# Sequence variants of a nanobody against a SPOR domain-containing protein

The target is a SPOR domain-containing protein from Actinomycetes, possibly a single domain of it.

Target sequence: MRRSMRRKEDAMPETWPQRVRYAFSISGDLSERALSVFPELSVSDVPGPYTMLYGPVAGPSELRGLLARFDSLGLVVVEMRRLPD

Starting nanobody (VHH) sequence: QVQLQESGGGLVQPGGSLRLSCAASGFTFSRYEMSWVRQAPGEGREWVSDINPLGFSIFYADSVKGRFTIARDNVKNTLYLLMDSLKSDDTAVYYCARESISPGSPGPEIDHWGQGTQVTVSS

Modelled complex:
Amino acid sequence: MRRSMRRKEDAMPETWPQRVRYAFSISGDLSERALSVFPELSVSDVPGPYTMLYGPVAGPSELRGLLARFDSLGLVVVEMRRLPD
Amino acid sequence: QVQLQESGGGLVQPGGSLRLSCAASGFTFSRYEMSWVRQAPGEGREWVSDINPLGFSIFYADSVKGRFTIARDNVKNTLYLLMDSLKSDDTAVYYCARESISPGSPGPEIDHWGQGTQVTVSS
């Protein structure tokens, strides 16, 4: 499989799960300790001044809880996307 | 450079068990969501299971739920698929895959594949 500029069909298995995920772009690098507060999320390898975290969010209550965790750690969320977008 | 190398495939009778392994190198394994994907002869690729970096979010395709178990060892940089109660429909090449998402991507996708290991279930 290739990378950027690939059509979605070419990059994905035919039976890819359609569960909803959210992606959060966080300003700066996150320490291992900070990342451990989000055990349900995955980290994207994004070059630049941002760290991208993503993962499943079951509903509004879980989303509010995630945002509260970001706030309590002083993390600056610069973008939030619902995926697939 | 990212390398994923599967092993543990083979020939097994229906009802049998196999354990697949995937050795990862060239990246920080513990930071990535990993998946197993299979491809039966003449078919498209079918997602089987995935597991997030710390192992807290684990999902299975309905076709394998209750029979297969995904696991990871972040110390040994190894992904596993434990397959029980194998059926002829499970015959396929099984691929270890790394998942990622980038800023321009419309969603999670597989950015690296292993070479695959053959699993054959026949009587």
């Amino acid at each position: 499989m290739r990378r950027s500029m690939r059509r979605k069909e070419d990059a994905m298995p035919e039976t890819w799960p359609q569960r909803v995920r959210y992606a959060f772009s966080i300003s700066g690098d996150l320490s291992e300790r900070a990342l451990s507060v989000f055990p349900e999320l995955s980290v994207s390898d994004v070059p630049g001044p941002y760290t991208m975290l993503y993962g499943p969010v079951a509903g509004p209550s879980e989303l509010r809880g995630l945002l509260a965790r970001f706030d309590s750690l002083g993390l600056v969320v610069v973008e939030m996307r619902r995926l697939p977008d | 450079q990212v390398q994923l190398q599967e092993s543990g495939g083979g020939l097994v009778q229906p009802g049998g068990s196999l354990r697949l392994s995937c050795a990862a190198s060239g990246f920080t394994f513990s930071r990535y969501e990993m998946s197993w994907v299979r491809q039966a002869p003449g078919e498209g690729r079918e997602w089987v299971s995935d597991i997030n970096p710390l192992g807290f979010s684990i999902f299975y395709a309905d076709s394998v739920k209750g029979r297969f178990t995904i696991a990871r060892d972040n110390v040994k940089n190894t992904l596993y698929l434990l397959m029980d109660s194998l059926k002829s429909d499970d015959t396929a090449v099984y691929y270890c895959a790394r998942e990622s998402i980038s800023p321009g991507s419309p969603g999670p996708e597989i950015d690296h594949w292993g070479q695959g290991t053959q699993v054959t279930v026949s009587s």

The site spans target strand residues Arg21, Met52, Tyr54 and Pro56, the loop from Pro39 to Val46, helical Glu32 and part of the N-terminal region. The binder meets it with its three variable loops (CDR1, CDR2 and CDR3) and some framework residues. Numbering is sequential along each chain, and all mutations are in the binder. The complexes are modeled and the binding outcomes are predicted from them, so nothing here is measured.

1. Asp50 to Trp with Asn52 to His: probable impairment, and a large one. In the starting CDR2, Asp50 forms salt bridges with target Arg19 and Arg21, while Asn52 hydrogen-bonds to the target backbone from Pro39 to Leu41. The candidate cannot be placed reliably. Losing the negative charge and crowding a polar site with rings are both plausible causes. The starting design remains the parent sequence.

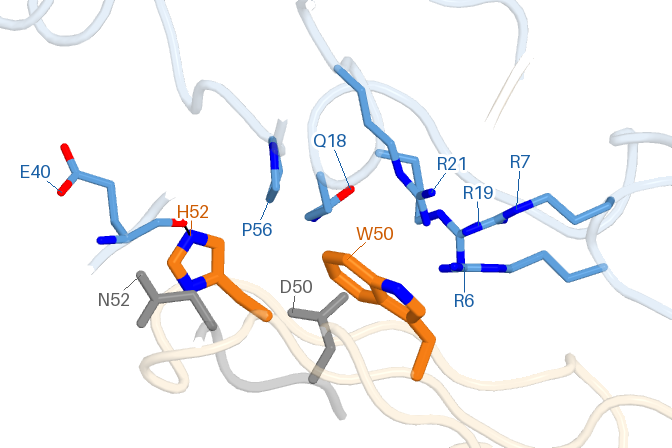
Binder Asn52 to His and Asp50 to Trp near target Arg19, Arg21 and Glu40, with old side chains gray, new ones orange and target residues blue. Dashes in these pictures mark polar contacts in a single prediction; the description keeps to bonds found in a majority of the models.

2. Predicted binding with Phe56 to Ala, Ser57 to Arg and Ser102 to Phe holds. Ala56 gives up most of the packing on target Pro39. Arg57 trades a hydrogen bond to the backbone of target Glu40 for packing on target Pro56 and a salt bridge with target Glu62. Binder position 102 stays marginal, and Asn52 loses its bond to target Leu41. Gains and losses may cancel, and the parent sequence is kept.

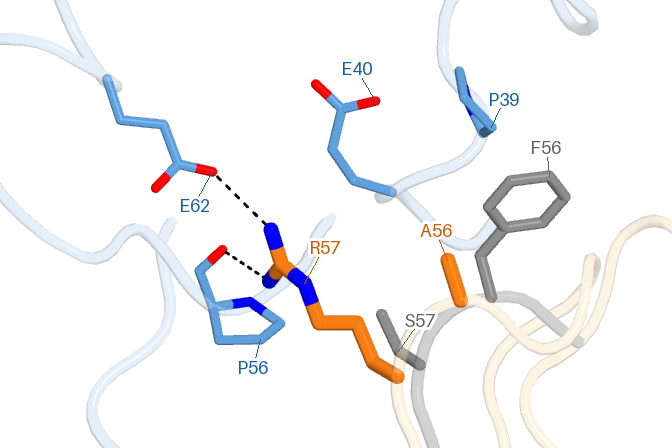
Binder Ser57 to Arg and Phe56 to Ala, with target Pro39, Glu40, Pro56 and Glu62.

3. This candidate carries Tyr32 to Arg, Phe56 to Ala and Pro108 to Val; binding holds steady, per the model. Arg32 loses the tyrosine's hydrogen bond to target Asp45, Ala56 still reaches target Pro39, and position 108 moves from target Arg21 and Tyr54 to Trp16. The binder shifts, bringing its Pro103 against target Tyr54, which may help offset the losses. Nothing is carried forward.

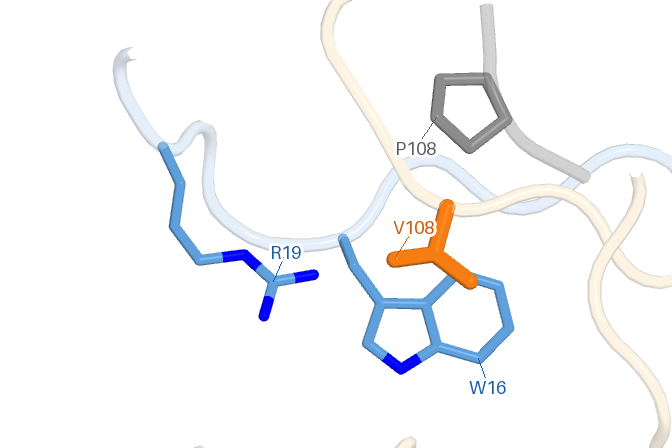
Binder Pro108 to Val beside target Trp16 and Arg19, with the old binder laid onto the new pose.

4. Relative to the parent sequence, Glu33 to Ser, Asn52 to Met and Glu99 to Val give a poorer predicted binder. Both parent glutamates pair with target Arg21, and Glu33 also engages target Arg19 and Ser42. The replacements are uncharged, and methionine cannot copy asparagine's hydrogen bonds to the target backbone. Any of these losses could matter, as the new arrangement is uncertain.

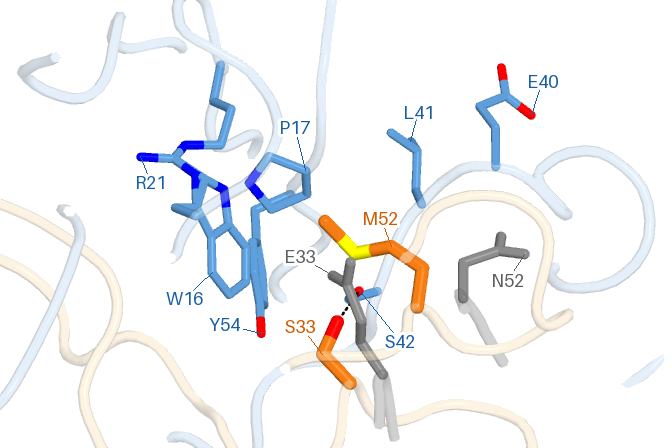
Binder Glu33 to Ser and Asn52 to Met, with target Arg21, Glu40, Leu41 and Ser42.

5. For Arg31 to Gly and Glu33 to Asp, the model expects binding to fall sharply. Glycine removes the CDR1 side chain that forms a salt bridge with target Glu32. Aspartate keeps the charge at position 33 but is one methylene shorter, and may not reach target Arg19 and Arg21. No dependable complex emerges to distinguish these explanations.

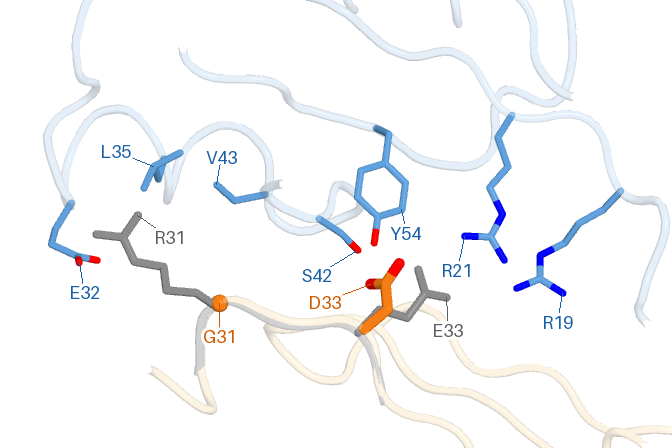
Binder Glu33 to Asp and Arg31 to Gly, laid onto the parent's pose, with target Arg19, Arg21, Glu32 and Ser42.

6. The prediction for Asn52 to Tyr, Phe59 to Leu and Ser100 to Lys is that binding is far down. In the parent sequence, Phe59 rests on target Arg19 and Pro56, while Ser100 only grazes the target. The candidate's position is unresolved. Tyrosine may be too large to sit where Asn52 meets the target backbone, although the smaller leucine or longer lysine could contribute.

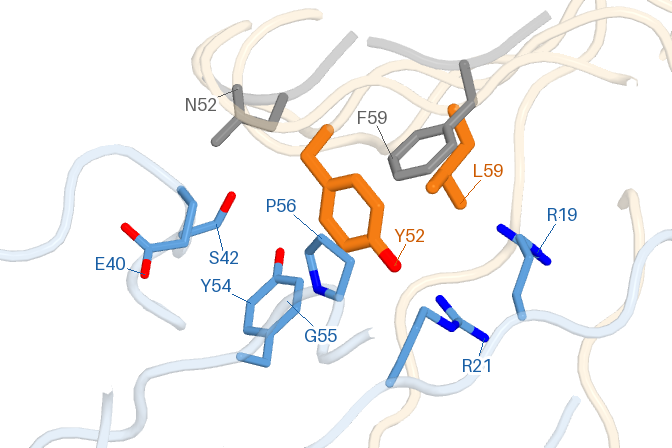
Binder Asn52 to Tyr and Phe59 to Leu, with target Arg19, Glu40 and Pro56.

7. Asn52 to Arg, Pro53 to Thr and Pro106 to Arg: probable severe impairment. The parent's Pro53 lies against target Ser42, next to the hydrogen bonds of binder Asn52, whereas Pro106 merely brushes the target's C-terminus. The model settles on no clear orientation. A long side chain at position 52 and the loss of its rigid neighbor may together disturb CDR2.

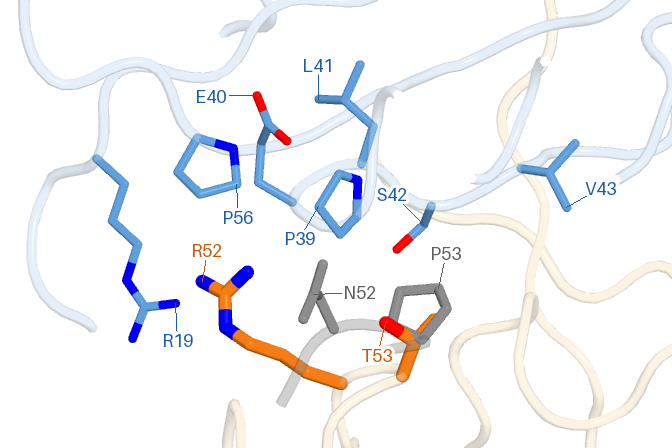
Binder Asn52 to Arg and Pro53 to Thr, with target Pro39, Glu40, Leu41 and Ser42.

8. Predicted binding with Arg31 to Glu, Phe56 to Tyr and Ser57 to Thr worsens greatly. The CDR2 mutations are conservative, at positions that meet target Pro39 and Glu40 and tolerate larger changes in candidate 2. The charge reversal is the likelier cause, since it would set an acid opposite target Glu32, but the modeled complex is too uncertain to confirm this.

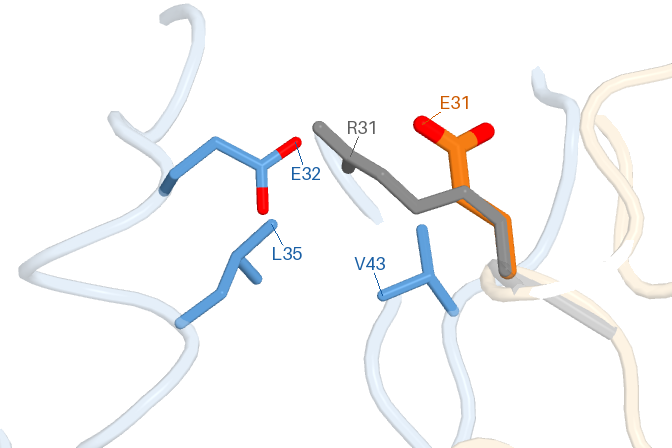
Binder Arg31 to Glu, laid onto the parent's pose, with target Glu32, Leu35 and Val43.

9. This candidate carries Arg31 to Thr, Asn52 to Tyr and Pro106 to Gln; binding drops steeply, per the model. Threonine cannot form the salt bridge with target Glu32, and tyrosine again replaces the compact amide that bonds to the target backbone. No trustworthy placement results. Binder Pro106 has little contact to lose, so suspicion falls on the other mutations.

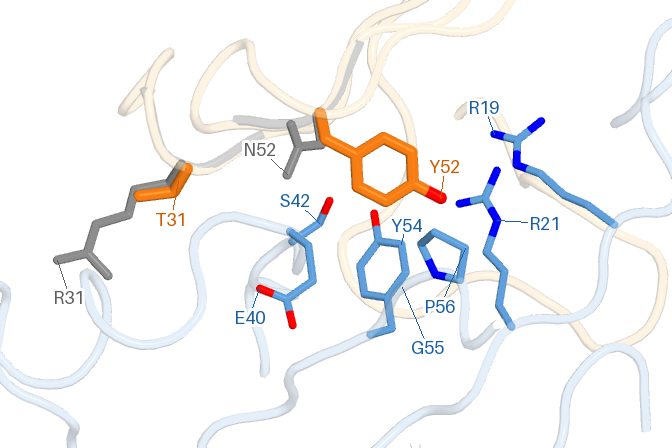
Binder Asn52 to Tyr and Arg31 to Thr, laid onto the parent's pose, with target Glu40, Ser42, Tyr54 and Pro56.

10. Relative to the parent sequence, Arg31 to Glu, Ile101 to Ser and Glu109 to Asp give a much poorer predicted binder. Besides repeating the charge reversal, the candidate removes a hydrophobic side chain from target Met52, Tyr54 and Leu83, and shortens the acid that pairs with target Arg6. Each could be costly, and the new contacts cannot be established.

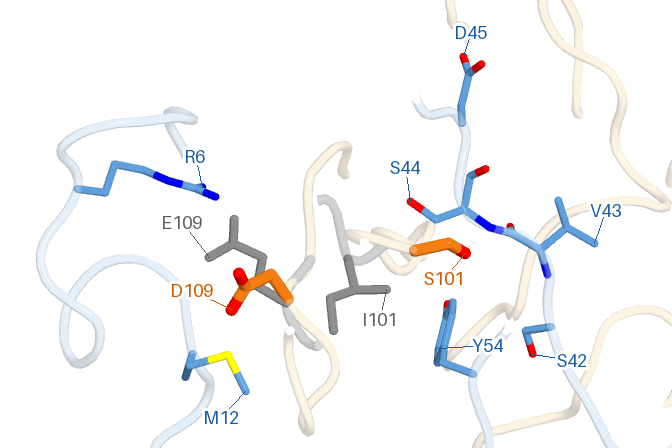
Binder Ile101 to Ser and Glu109 to Asp, laid onto the parent's pose, with target Arg6, Met12, Ser44 and Tyr54.

11. For Arg31 to Leu, Pro108 to Tyr and Ile110 to Phe, the model expects binding to fall. In the parent's CDR3, Pro108 fits against target Arg21 and Tyr54, and Ile110 against target Pro13 and Trp16. The candidate's geometry is in doubt. Aromatic rings may overfill these spaces, and leucine forfeits the pairing with target Glu32.

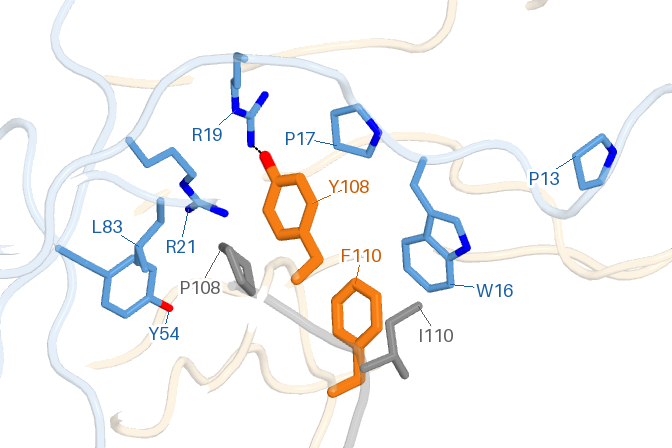
Binder Pro108 to Tyr and Ile110 to Phe, with target Pro13, Trp16, Arg21 and Tyr54.

12. The prediction for Ile101 to Tyr and Pro103 to Ile is that binding is flat. Tyr101 keeps the backbone hydrogen bond to target Ser44 and the packing on target Met52, Tyr54 and Leu83, adding contact with target Ala23 and a hydrogen bond to target Arg81. Ile103, like proline, covers target Val46 and Met52. This patch appears to accept larger residues without rewarding these, so the starting design is still the parent sequence.

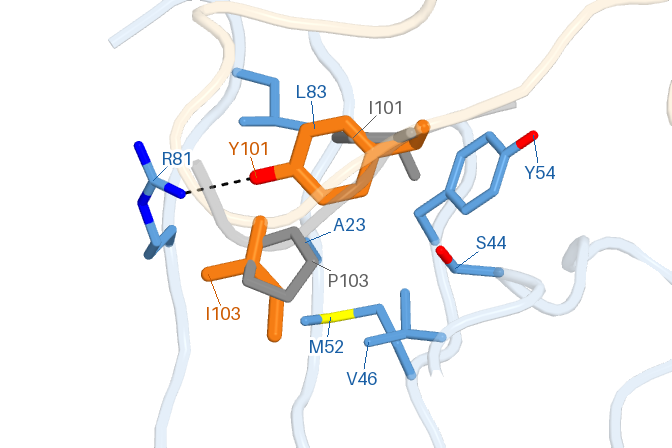
Binder Ile101 to Tyr and Pro103 to Ile, with target Val46, Met52, Tyr54, Arg81 and Leu83.

13. Tyr32 to Gly with Pro103 to Phe: probable improvement. Gly32 gives up the contacts with target Asp45. Where proline meets target Val46 and Met52, Phe103 spreads over target Ser25, Pro49, Tyr50 and Met52, and binder Ser102 now packs against target Val46. Binder Glu33 gains packing on target Ser42 but loses its salt bridge with target Arg19. Broader packing or a more flexible CDR1 could explain the gain. This candidate becomes the parent sequence.

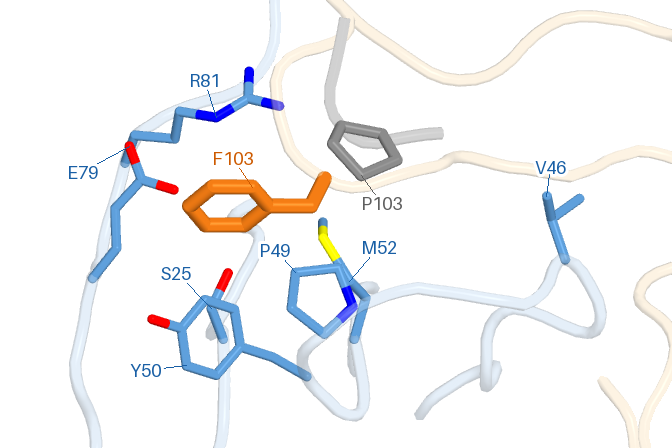
Binder Pro103 to Phe, with target Ser25, Val46, Pro49, Tyr50 and Met52.

14. Predicted binding with Glu33 to Gly, Ser57 to Phe and Ile110 to Phe worsens greatly. Glycine deletes a side chain that engages target Arg21, Ser42 and Tyr54. Phe57 lacks the hydroxyl for bonding to the backbone of target Glu40, and Phe110 adds bulk where isoleucine meets target Pro13 and Trp16. Without a credible placement, lost polar contacts and crowding both remain possible.

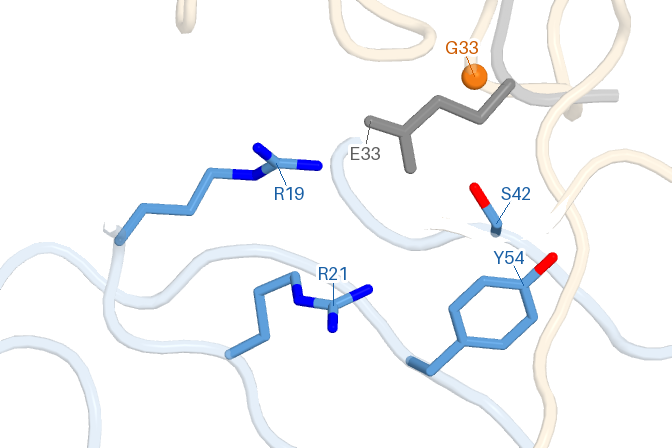
Binder Glu33 to Gly, with target Arg19, Arg21, Ser42 and Tyr54.

15. This candidate carries Arg31 to Leu and Arg98 to Tyr; binding drops, per the model. The parent's Arg31 and Arg98 form salt bridges with target Glu32 and Asp45, respectively. Leu31 makes a main-chain hydrogen bond with target Val43 instead, and Tyr98 hardly reaches target Asp45. Binder Glu33 and Pro108 also lose contacts with target Tyr54. The missing charge pairs probably outweigh the new bond.

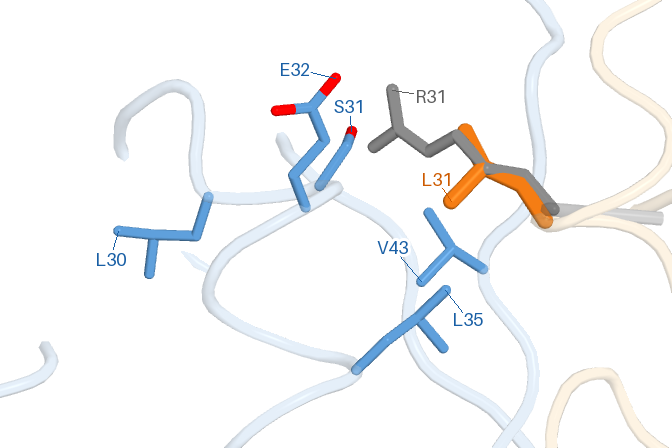
Binder Arg31 to Leu, with target Glu32, Leu35 and Val43.

16. Relative to the parent sequence, Ser57 to Arg, Phe59 to Met and Gly107 to Leu give a much poorer predicted binder, whose orientation is unclear. Arg57 is tolerated in candidate 2, which points tentatively to the other mutations. Met59 removes the ring lying on target Arg19 and Pro56, while Leu107 may strain CDR3 where glycine skims target Arg81, Leu83 and Pro84.

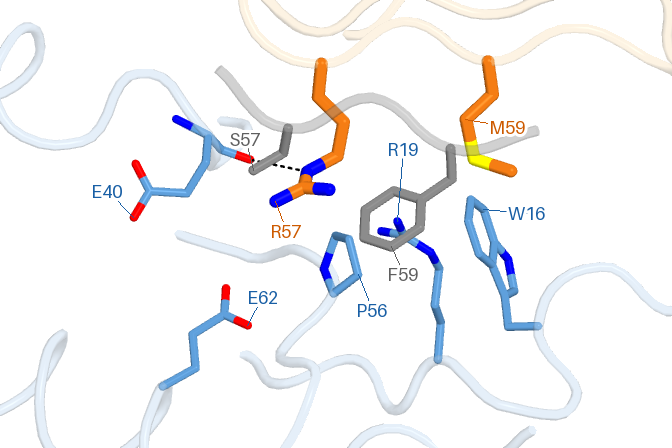
Binder Ser57 to Arg and Phe59 to Met, with target Arg19, Glu40, Pro56 and Glu62.

17. For Leu54 to Asn, Phe56 to Ser and Phe103 to Pro, the model expects binding to rise. Asn54 keeps leucine's packing on target Pro39, adds a main-chain hydrogen bond there and reaches target Glu40, while Ser56 largely withdraws. The restored Pro103 exchanges the ring's broad contacts for target Val46. The binder shifts, its Arg31 gaining hydrogen bonds to target Leu35 and Val43 as its Glu33 loses contacts with target Ser42 and Tyr54. Better seating along the target backbone may be responsible, and this candidate becomes the parent sequence.

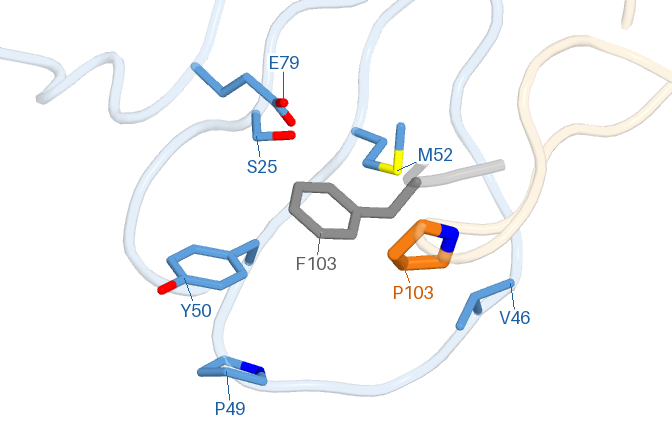
Binder Phe103 to Pro, with target Ser25, Val46, Pro49, Tyr50 and Met52.

18. The prediction for Glu33 to Thr, Glu99 to Asp and Ser102 to Phe is that binding is up. Both glutamates' salt bridges with target Arg3 and Arg21 disappear. Thr33 keeps the backbone hydrogen bond to target Ser42 and adds one through its hydroxyl. Asp99 retains a backbone bond to target Tyr54, now joined by binder Ser100, and Phe102 packs against target Val46, which serine only grazes. Phe102 brings no net gain in candidate 2, so any benefit may depend on its surroundings. All three mutations are kept.

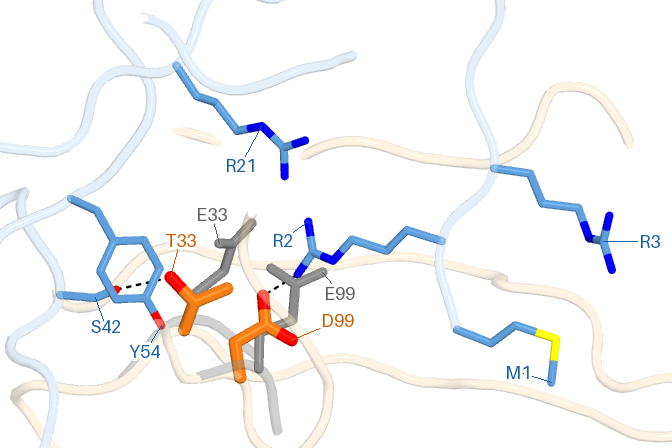
Binder Glu33 to Thr and Glu99 to Asp, with target Arg3, Arg21, Ser42 and Tyr54.

Candidate 18 is the best design overall and is predicted to bind far better than the start. Its net mutations are Tyr32 to Gly, Glu33 to Thr, Leu54 to Asn, Phe56 to Ser, Glu99 to Asp and Ser102 to Phe.

Final sequence: QVQLQESGGGLVQPGGSLRLSCAASGFTFSRGTMSWVRQAPGEGREWVSDINPNGSSIFYADSVKGRFTIARDNVKNTLYLLMDSLKSDDTAVYYCARDSIFPGSPGPEIDHWGQGTQVTVSS

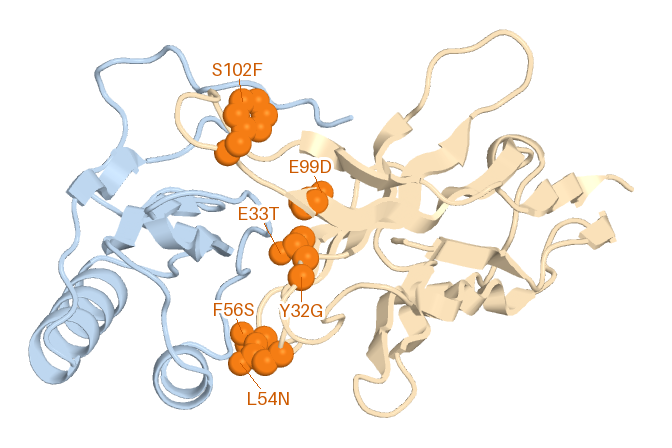
The final complex, with the target pale blue, the binder pale orange and side chains that differ from the start as orange spheres.

Because every candidate combines mutations, the preferences of single positions are inferences. In CDR1, the predictions favor arginine at 31, pairing with target Glu32 and lying along target Leu35 and Val43. Position 33 suits a hydrogen-bonding partner for target Ser42: threonine or glutamate serves, whereas candidates with serine, aspartate or glycine fare worse. In CDR2, they favor an acid at 50 for target Arg19, asparagines at 52 and 54 along target Pro39 and Glu40, and phenylalanine at 59 over target Arg19 and Pro56. Neither position 32 nor 56 needs a ring.

In CDR3, the predictions favor arginine at 98 for target Asp45, backbone hydrogen bonds to target Ser44, Tyr54 and Arg81, and largely nonpolar residues at 101 to 103 and 108 covering target Val46, Met52, Tyr54 and Leu83. They argue against a small polar residue at 101, added bulk at 50, 52 or 110, and removing or reversing the charge at 31.